This site poses a mixed chemical problem. On an ArsR family transcriptional regulator from Aeropyrum, a nanobody meets strands bearing aromatic and aliphatic side chains, a glycine-rich loop with exposed backbone, and a positively charged helix. How should it divide its surface among nonpolar packing, hydrogen bonds and charge?

Target sequence: MGSTPDSIAGKEEGIVEEEGVMYVRGYRHIAKVAHALANETRTRIIELLADGPKTLDELSEVLGQSKANISSQIRKLEEIGIVVPRYQPGDRGIRKTVELRARRIVLMLE

Starting nanobody: QVQLQESGGGLVQAGGSLRLSCAASGSISNFDAMGWYRQAPGKQREFVAISEEGEPAYAGSVKGRFTISRDNAKNTVYLQMNSLEPEDTAVYYCNVGDESDNYWGQGTQVTVSA

This is the structural model for those sequences.
């Protein structure tokens, strides 16, 4: 386990990402993060993103699920900050890719 | 469903300015990134500008002359076009996209006379 950020070490509630580790303190934040992870599709998405950024088309293809469903699941992961969207111009308009912001999650139960 | 309505096009002399607007309605998630493309007669549609949470980006040919901005309260994206050149003549399209669908407006004509 690497060093804990100062704000978390001071027992301040919240979610803090540092060097690919997401530190979570406070019952509301812990519950929110745990809820976002309590889904097999979302944990499979996280696993796939560990290899690098993916488009929703790529995730939809691998997981065999609709792009609409994948988009909905990605949004829930974005809400807790474990994935980050990227937008770039393409030949057919704007395209979205997502990438993993953290590879480890530490729940500070106190 | 997302619906896009462009406005602000018209005829302007070279060196002039125009401000394009694109009002969007529908799901708020479709406004994460909005942008402008344009299509000149006989050419393929090309990228102009994109606005998202990070820094905006521009096609090289318009950088420094065009500015994209956003009013989230009105769900509206703008394109301020300064120092217009005849080569900027095109139909300008608003675009909102996700990986599943790209939503396009009807387009607004910009004509720059010498």
């Amino acid at each position: 386990m690497g060093s804990t950020p100062d704000s978390i070490a001071g027992k301040e509630e919240g979610i803090v990402e540092e060097e690919g580790v997401m530190y979570v303190r406070g019952y509301r934040h812990i519950a929110k993060v745990a809820h976002a992870l309590a889904n097999e599709t979302r944990t499979r998405i996280i696993e796939l993103l560990a290899d690098g950024p993916k488009t929703l088309d790529e995730l939809s293809e691998v997981l065999g699920q609709s792009k609409a469903n994948i988009s909905s699941q990605i949004r829930k992961l974005e809400e807790i900050g474990i994935v980050v969207p990227r937008y770039q111009p393409g030949d057919r308009g704007i395209r979205k890719t997502v990438e993993l912001r953290a590879r480890r999650i530490v729940l500070m139960l106190e | 469903q997302v619906q896009l309505q462009e406005s602000g096009g018209g005829l302007v002399q070279a060196g002039g300015s125009l401000r394009l607007s694109c009002a969007a309605s529908g799901s708020i998630s479709n406004f994460d990134a909005m942008g402008w493309y344009r299509q000149a007669p006989g050419k393929q549609r090309e990228f102009v500008a994109i606005s998202e949470e990070g820094e905006p980006a521009y096609a090289g040919s318009v950088k420094g002359r065009f500015t994209i901005s956003r009013d989230n309260a009105k769900n509206t994206v703008y394109l301020q076009m300064n120092s217009l050149e005849p080569e900027d003549t095109a139909v300008y399209y608003c675009n909102v996209g996700d990986e599943s669908d790209n939503y396009w407006g009807q387009g607004t004509q910009v004509t720059v006379s010498a």

Every structure here is a computer model, and every outcome is a prediction drawn from such models, not a measurement. Numbering is sequential along each chain, without an antibody scheme. Each round alters the incumbent, the best design so far. Substitutions are always in the nanobody, and the residues they touch are the target's.

## Round 1: CDR1 and CDR3

Asp32 hydrogen-bonds to target Tyr87, Ala33 rests on Tyr87 and Ile94, and Glu99 lies against Leu56 and Lys96. What do Asp32Leu, Ala33Ser and Glu99Tyr do together?

Prediction: The variant scores far below the starting design, which stays. The model cannot place it reliably on the target, so no single cause can be identified.

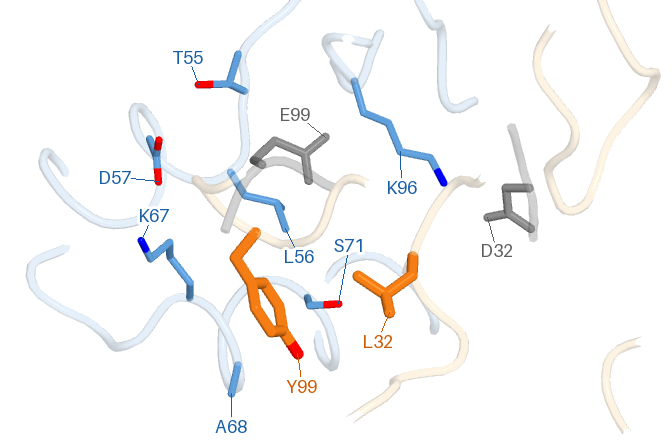
Glu99Tyr and Asp32Leu with target Leu56, Lys67, Ser71 and Lys96; old side chains are gray, new ones orange and target residues blue. Only one of the repeated predictions is pictured each time, with dashes for its possible hydrogen bonds; the description keeps to bonds found in a majority of the models.

## Round 2: Around the tyrosine

Glu52 in CDR2 leans on target Tyr87, while Gly97 in CDR3 only grazes Ile94. How do Glu52Val and Gly97Ala fare?

Prediction: The pair is predicted to be helpful and becomes the incumbent. Val52 just brushes Tyr87, but Ala97 packs against both Tyr87 and Ile94. Nanobody Ile50 shifts from Tyr87 to target Pro89, and the Glu99 backbone bonds to target Lys96. The added methyl may fill a nonpolar gap, though neither substitution is tested alone.

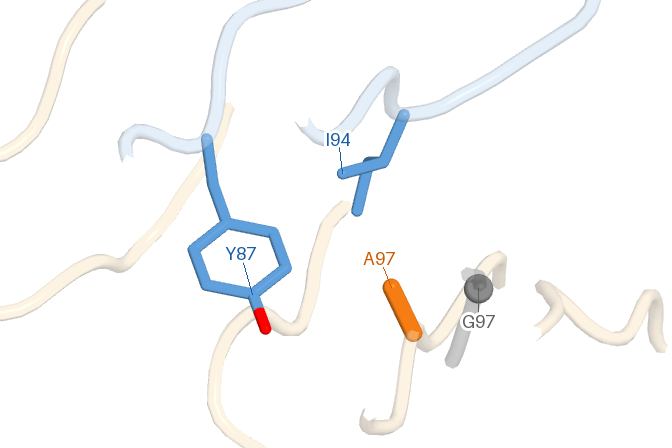
Gly97Ala with target Tyr87 and Ile94.

## Round 3: Position 95

Asn95 in CDR3 packs against target Ile94 and hydrogen-bonds to its backbone. Can Asn95Ser do the same job?

Prediction: It scores below the incumbent and is dropped. Ser95 makes only glancing contact with Gly93 and Ile94, probably because it is too short to reach the backbone.

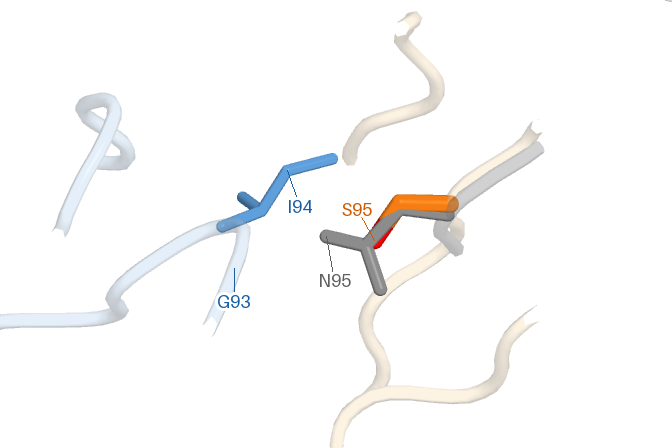
Asn95Ser with target Gly93 and Ile94.

## Round 4: Moving charges

Asp32 bonds to target Tyr87, Asn95 to the Ile94 backbone, and Asp101 in CDR3 forms a salt bridge with Lys67. What follows from Asp32Ser, Asn95Glu and Asp101Val?

Prediction: The set is predicted to be harmless, with no gain, so the incumbent stays. Ser32 and Val101 disengage, while Glu95 keeps the backbone bond and packs on Gly93 and Ile94. Nanobody Ser100 settles against target Lys67, and Glu99 loses its bond to Lys96. Either the lost contacts matter little or the gains offset them.

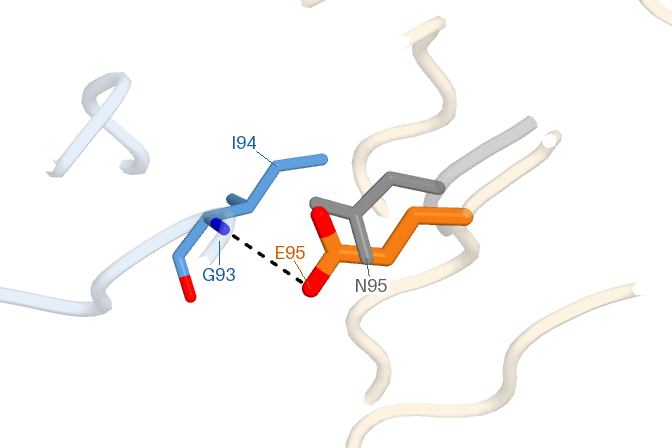
Asn95Glu with target Gly93 and Ile94.

## Round 5: Redistributing bulk

Ala33 touches target Tyr87 and Ile94, Glu99 now pairs with Arg75 and bonds to Lys96, and Ser100 hydrogen-bonds to Lys67 and Ser71. What about Ala33Thr, Glu99Ala and Ser100Tyr?

Prediction: This combination scores far below the incumbent and is discarded. Thr33 keeps only Tyr87, Ala99 makes little contact, and Tyr100 lies on Lys67 and Ala68. Nanobody Asp32 gains a salt bridge to target Lys96, but Asn95 lets go of Ile94 and Ile50 of Pro89, suggesting that the whole interface shifts.

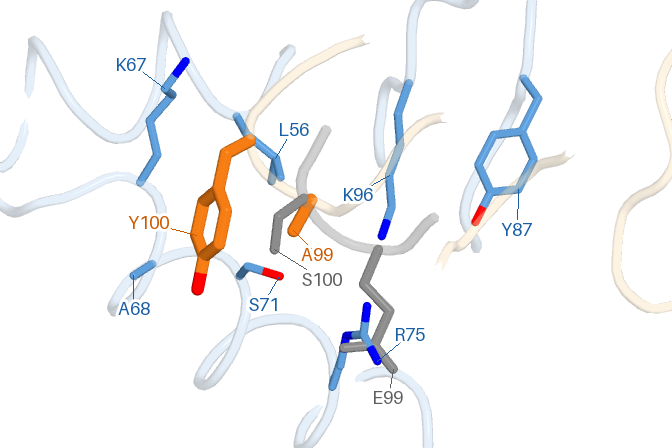
Glu99Ala and Ser100Tyr with target Lys67, Ala68, Ser71, Arg75 and Lys96.

## Round 6: Acid to amide

Glu99 forms a salt bridge with target Arg75 and a backbone bond to Lys96. What happens when Glu99Gln removes the charge?

Prediction: The variant scores level with the incumbent, which is retained. Gln99 only skims Arg75, Lys96 and their neighbors. The salt bridge seems dispensable, perhaps because pairing charges barely repays the cost of stripping water from them.

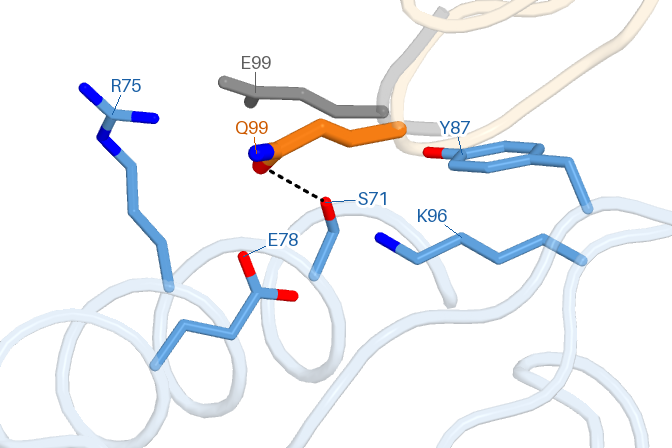
Glu99Gln with target Ser71, Arg75, Glu78 and Lys96.

## Round 7: One larger, one smaller

Asn95 bonds to the target's Ile94 backbone, and Glu99 engages Arg75 and Lys96. How do Asn95Trp and Glu99Ser compare?

Prediction: They are predicted to be very harmful and are not kept. No dependable complex emerges. Tryptophan may crowd the target's backbone, but its effect cannot be separated from the serine's.

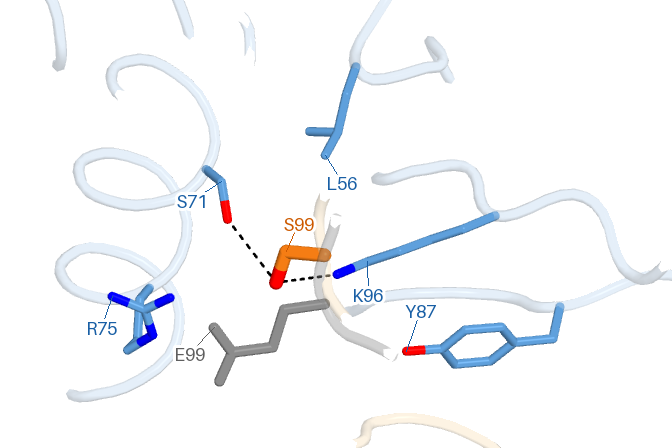
Glu99Ser with target Leu56, Ser71, Arg75 and Lys96.

## Round 8: A ring in CDR2

Ile50 covers target Gln88, Pro89 and Ile94, and Asp32 bonds to Tyr87. What is the effect of Asp32Thr with Ile50Tyr?

Prediction: The pair scores below the incumbent, which stands. Thr32 hardly reaches Tyr87. Tyr50 bonds to the Tyr87 backbone and keeps Ile94, but leaves Gln88 and Pro89. Nanobody Asn95 and Ala97 also lose packing, so the ring may push its neighbors away.

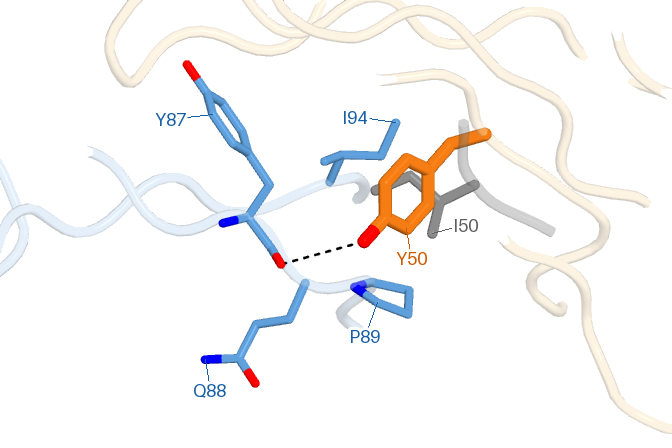
Ile50Tyr with target Tyr87, Gln88, Pro89 and Ile94.

## Round 9: Similar shapes

Asp32 bonds to target Tyr87, Ile50 spans Gln88, Pro89 and Ile94, and Asp101 pairs with Lys67. Are Asp32Glu, Ile50Thr and Asp101Asn tolerated?

Prediction: Together they are predicted to be harmful, and all are dropped. Glu32 touches Tyr87 without the hydrogen bond, Thr50 reaches only Ile94, and Asn101 disengages. Round 4 tolerates comparable losses at 32 and 101, which casts suspicion on the reduced packing at 50.

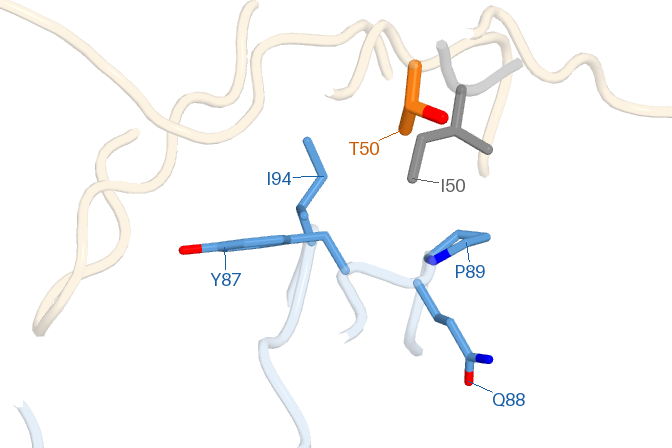
Ile50Thr with target Tyr87, Gln88, Pro89 and Ile94.

## Round 10: Facing the helix

Ser100 hydrogen-bonds to target Ser71 and, through its backbone, to Lys67. What does Ser100Leu change?

Prediction: It scores above the incumbent and replaces it. Leu100 keeps the backbone bond, and nanobody Glu99 takes over bonding to Ser71. Leucine may shield the helix surface, although no firm new packing appears to confirm this.

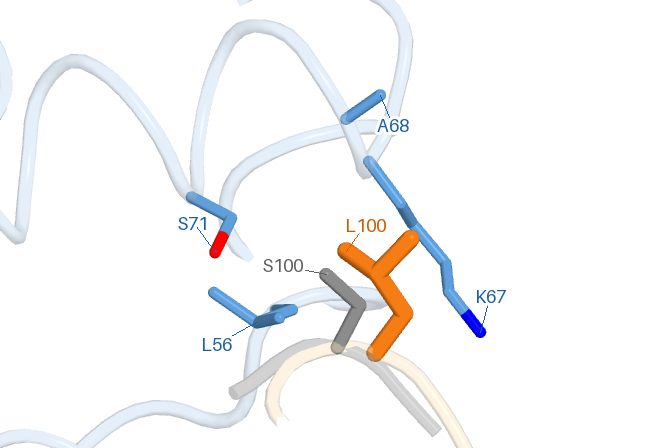
Ser100Leu with target Leu56, Lys67, Ala68 and Ser71.

## Round 11: Two hydrophobic side chains

Ala33 sits against target Tyr87 and Ile94, while Asp98 in CDR3 scarcely meets Tyr87. What comes of Ala33Phe and Asp98Leu?

Prediction: The variant scores far below the incumbent and is set aside. Its position on the target is uncertain. A phenyl ring may not fit where a methyl already makes contact, but Leu98 could also contribute.

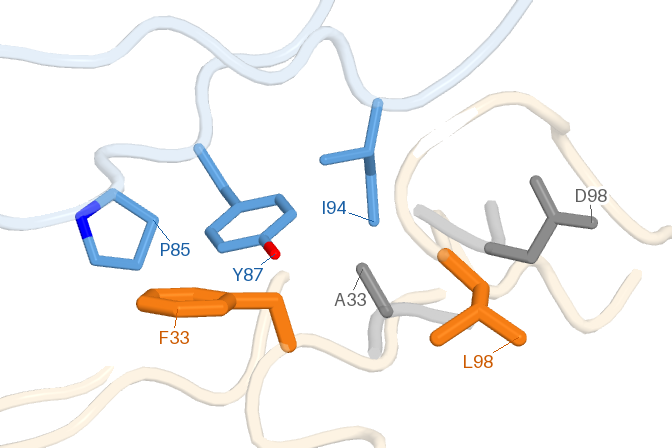
Ala33Phe and Asp98Leu with target Pro85, Tyr87 and Ile94.

## Round 12: An indole at 99

Glu99 now engages target Ser71, Arg75 and Lys96. How does Glu99Trp perform?

Prediction: It is predicted to be harmful, so glutamate stays. Trp99 packs on Ile74 and Pro85 instead, and nanobody Asp101 loses its salt bridge to target Lys67. Since glutamine is tolerated, bulk is a likelier cause than lost charge.

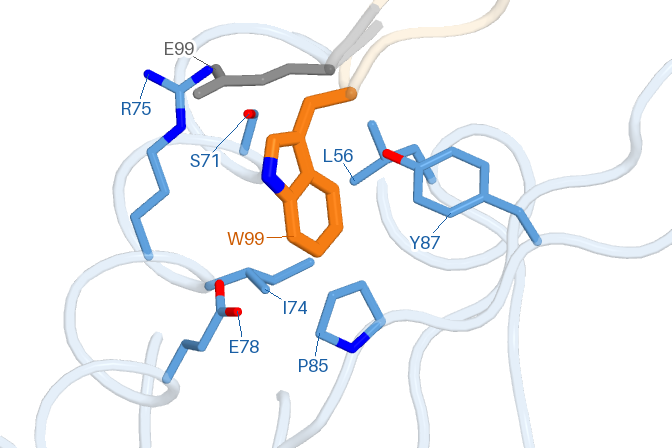
Glu99Trp with target Ser71, Ile74, Arg75 and Pro85.

## Round 13: The rim

Ala57 in CDR2 has no lasting contact with the target. Does Ala57Lys make a difference?

Prediction: It is predicted to be harmless but no better, and is not adopted. Lys57 merely brushes Gln88 and Pro89, which offer it no opposite charge.

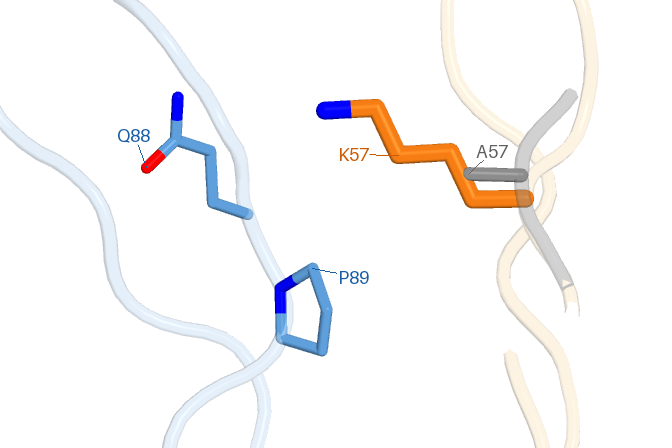
Ala57Lys with target Gln88 and Pro89.

## Round 14: Positions 50 and 97

Ile50 contacts target Gln88, Pro89 and Ile94, and Ala97 contacts Tyr87 and Ile94. What results from Ile50Trp and Ala97Met?

Prediction: The pair scores below the incumbent and goes no further. Both positions keep their partners, with Trp50 adding Tyr87 and Met97 adding Lys96. The contacts do not explain the decline, though crowding is possible.

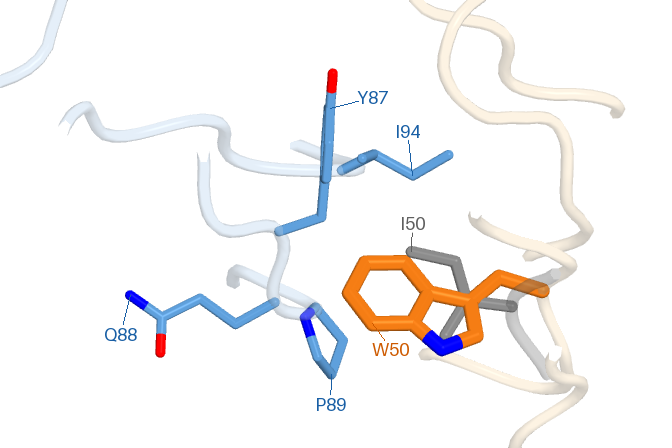
Ile50Trp with target Tyr87, Gln88, Pro89 and Ile94.

## Round 15: Positions 97 and 99

Ala97 rests on target Tyr87 and Ile94, while Glu99 engages Ser71, Arg75 and Lys96. How do Ala97Met and Glu99Trp behave together?

Prediction: They are predicted to be harmful, leaving the incumbent in place. Met97 again reaches Lys96, and Trp99 lies on Ser71, with backbone bonds to Ser71 and Lys96. Nanobody Leu100 loses its bond to target Lys67, and Ile50 leaves Gln88. Tryptophan alone already costs something, so methionine's share is unclear.

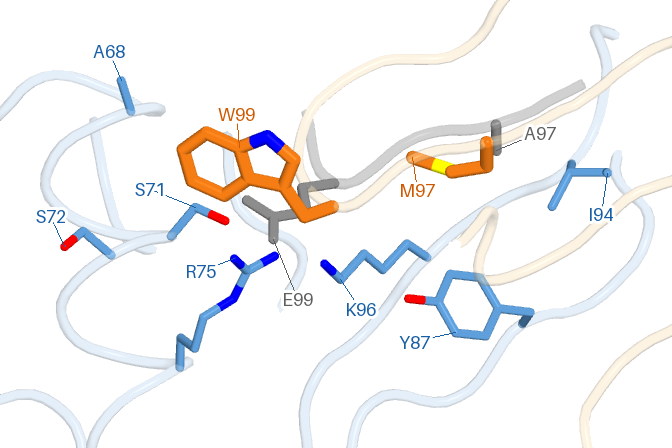
Glu99Trp and Ala97Met with target Ser71, Arg75, Tyr87, Ile94 and Lys96.

## Round 16: A methyl at 100

Leu100 bonds to target Lys67 through its backbone. Does Leu100Ala serve equally well?

Prediction: Alanine scores below leucine, which remains. Ala100 only grazes Lys67 and Ser71, nanobody Asp101 loses its salt bridge, and Glu99 approaches the like-charged target Glu78. Leucine probably helps hold CDR3 in position against the helix.

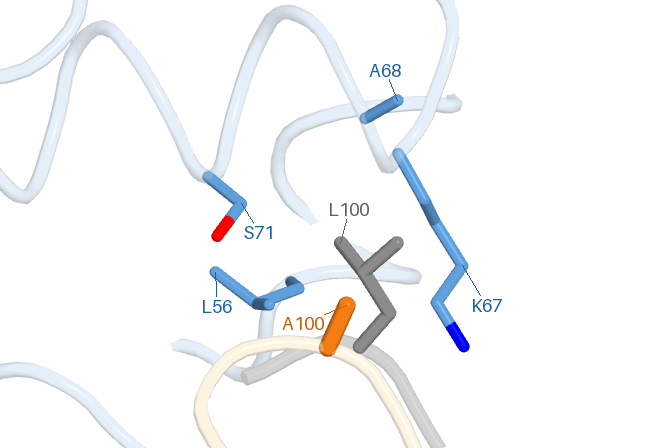
Leu100Ala with target Leu56, Lys67, Ala68 and Ser71.

## Round 17: All three loops

Ala33 packs on target Tyr87 and Ile94, Val52 brushes Tyr87, and Asp101 pairs with Lys67. What do Ala33Ser, Val52Leu and Asp101Asn bring?

Prediction: The set is predicted to be very harmful and is abandoned. No trustworthy complex is found. Serine may be too polar for this spot, but it is never tested alone.

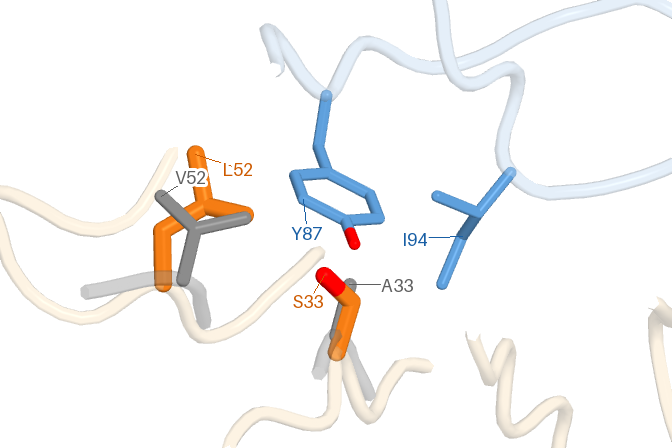
Ala33Ser and Val52Leu with target Tyr87 and Ile94.

## Round 18: Proline, glycine and glutamine

Asp32 hydrogen-bonds to target Tyr87, Glu53 in CDR2 makes no steady contact, and Asn102 in CDR3 bonds to the Ile94 backbone. What about Asp32Pro, Glu53Gly and Asn102Gln?

Prediction: The variant scores above the incumbent and succeeds it. Pro32 packs on Tyr87, Gly53 stays clear, and Gln102 bonds to the backbones of Arg92 and Ile94 while resting on Gly93. Nanobody Ile50 loses target Gln88, and Glu99 loses Ser71. Glutamine's reach and proline's rigidity may both help, but the credit cannot be divided.

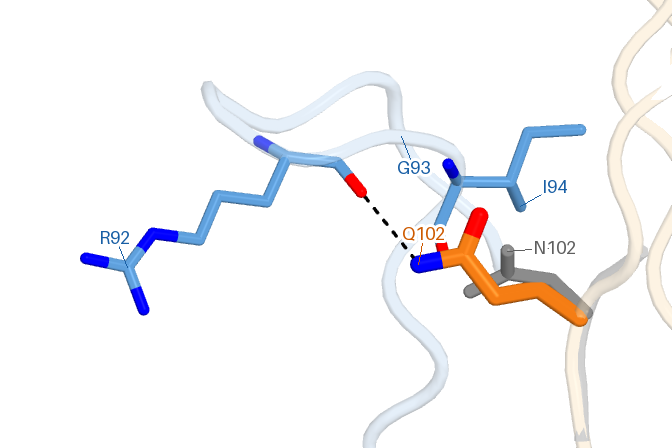
Asn102Gln with target Arg92, Gly93 and Ile94.

## What the target favors

The best design carries Asp32Pro, Glu52Val, Glu53Gly, Gly97Ala, Ser100Leu and Asn102Gln. It scores far above the start, with a confidently modeled interface.

Final nanobody: QVQLQESGGGLVQAGGSLRLSCAASGSISNFPAMGWYRQAPGKQREFVAISVGGEPAYAGSVKGRFTISRDNAKNTVYLQMNSLEPEDTAVYYCNVADELDQYWGQGTQVTVSA

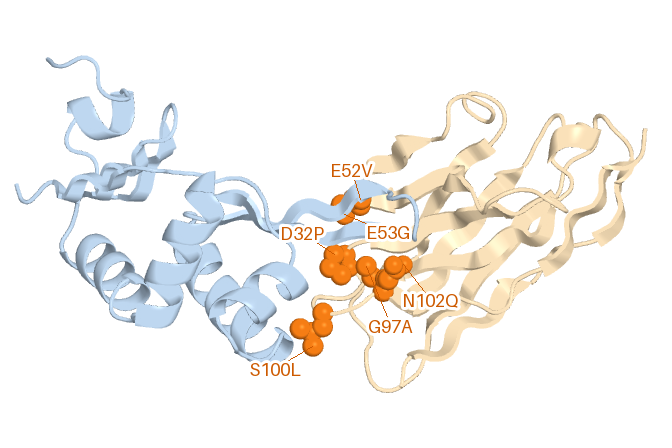
The final complex, with the target pale blue, the nanobody pale orange and side chains that differ from the start as orange spheres.

The predictions favor compact nonpolar side chains around target Tyr87, Pro89 and Ile94, supplied by nanobody Pro32, Ala33, Ile50, Val52 and Ala97, with framework Phe47 on Pro89. Along the target backbone from Gly90 to Ile94, they favor polar groups with enough reach to hydrogen-bond: nanobody Tyr37, Asn95 and Gln102, with Trp104 covering target Gly93. At the helix, they prefer leucine at nanobody position 100 to serine or alanine. Nanobody Glu99 and Asp101 pair with target Arg75 and Lys67, though neither charge appears essential.

The predictions argue against serine at nanobody position 95 and tryptophan at 99. They also counsel leaving Ala33 and Ile50 alone: every variant that changes either scores lower, by a wide margin for Ala33, although always alongside other substitutions.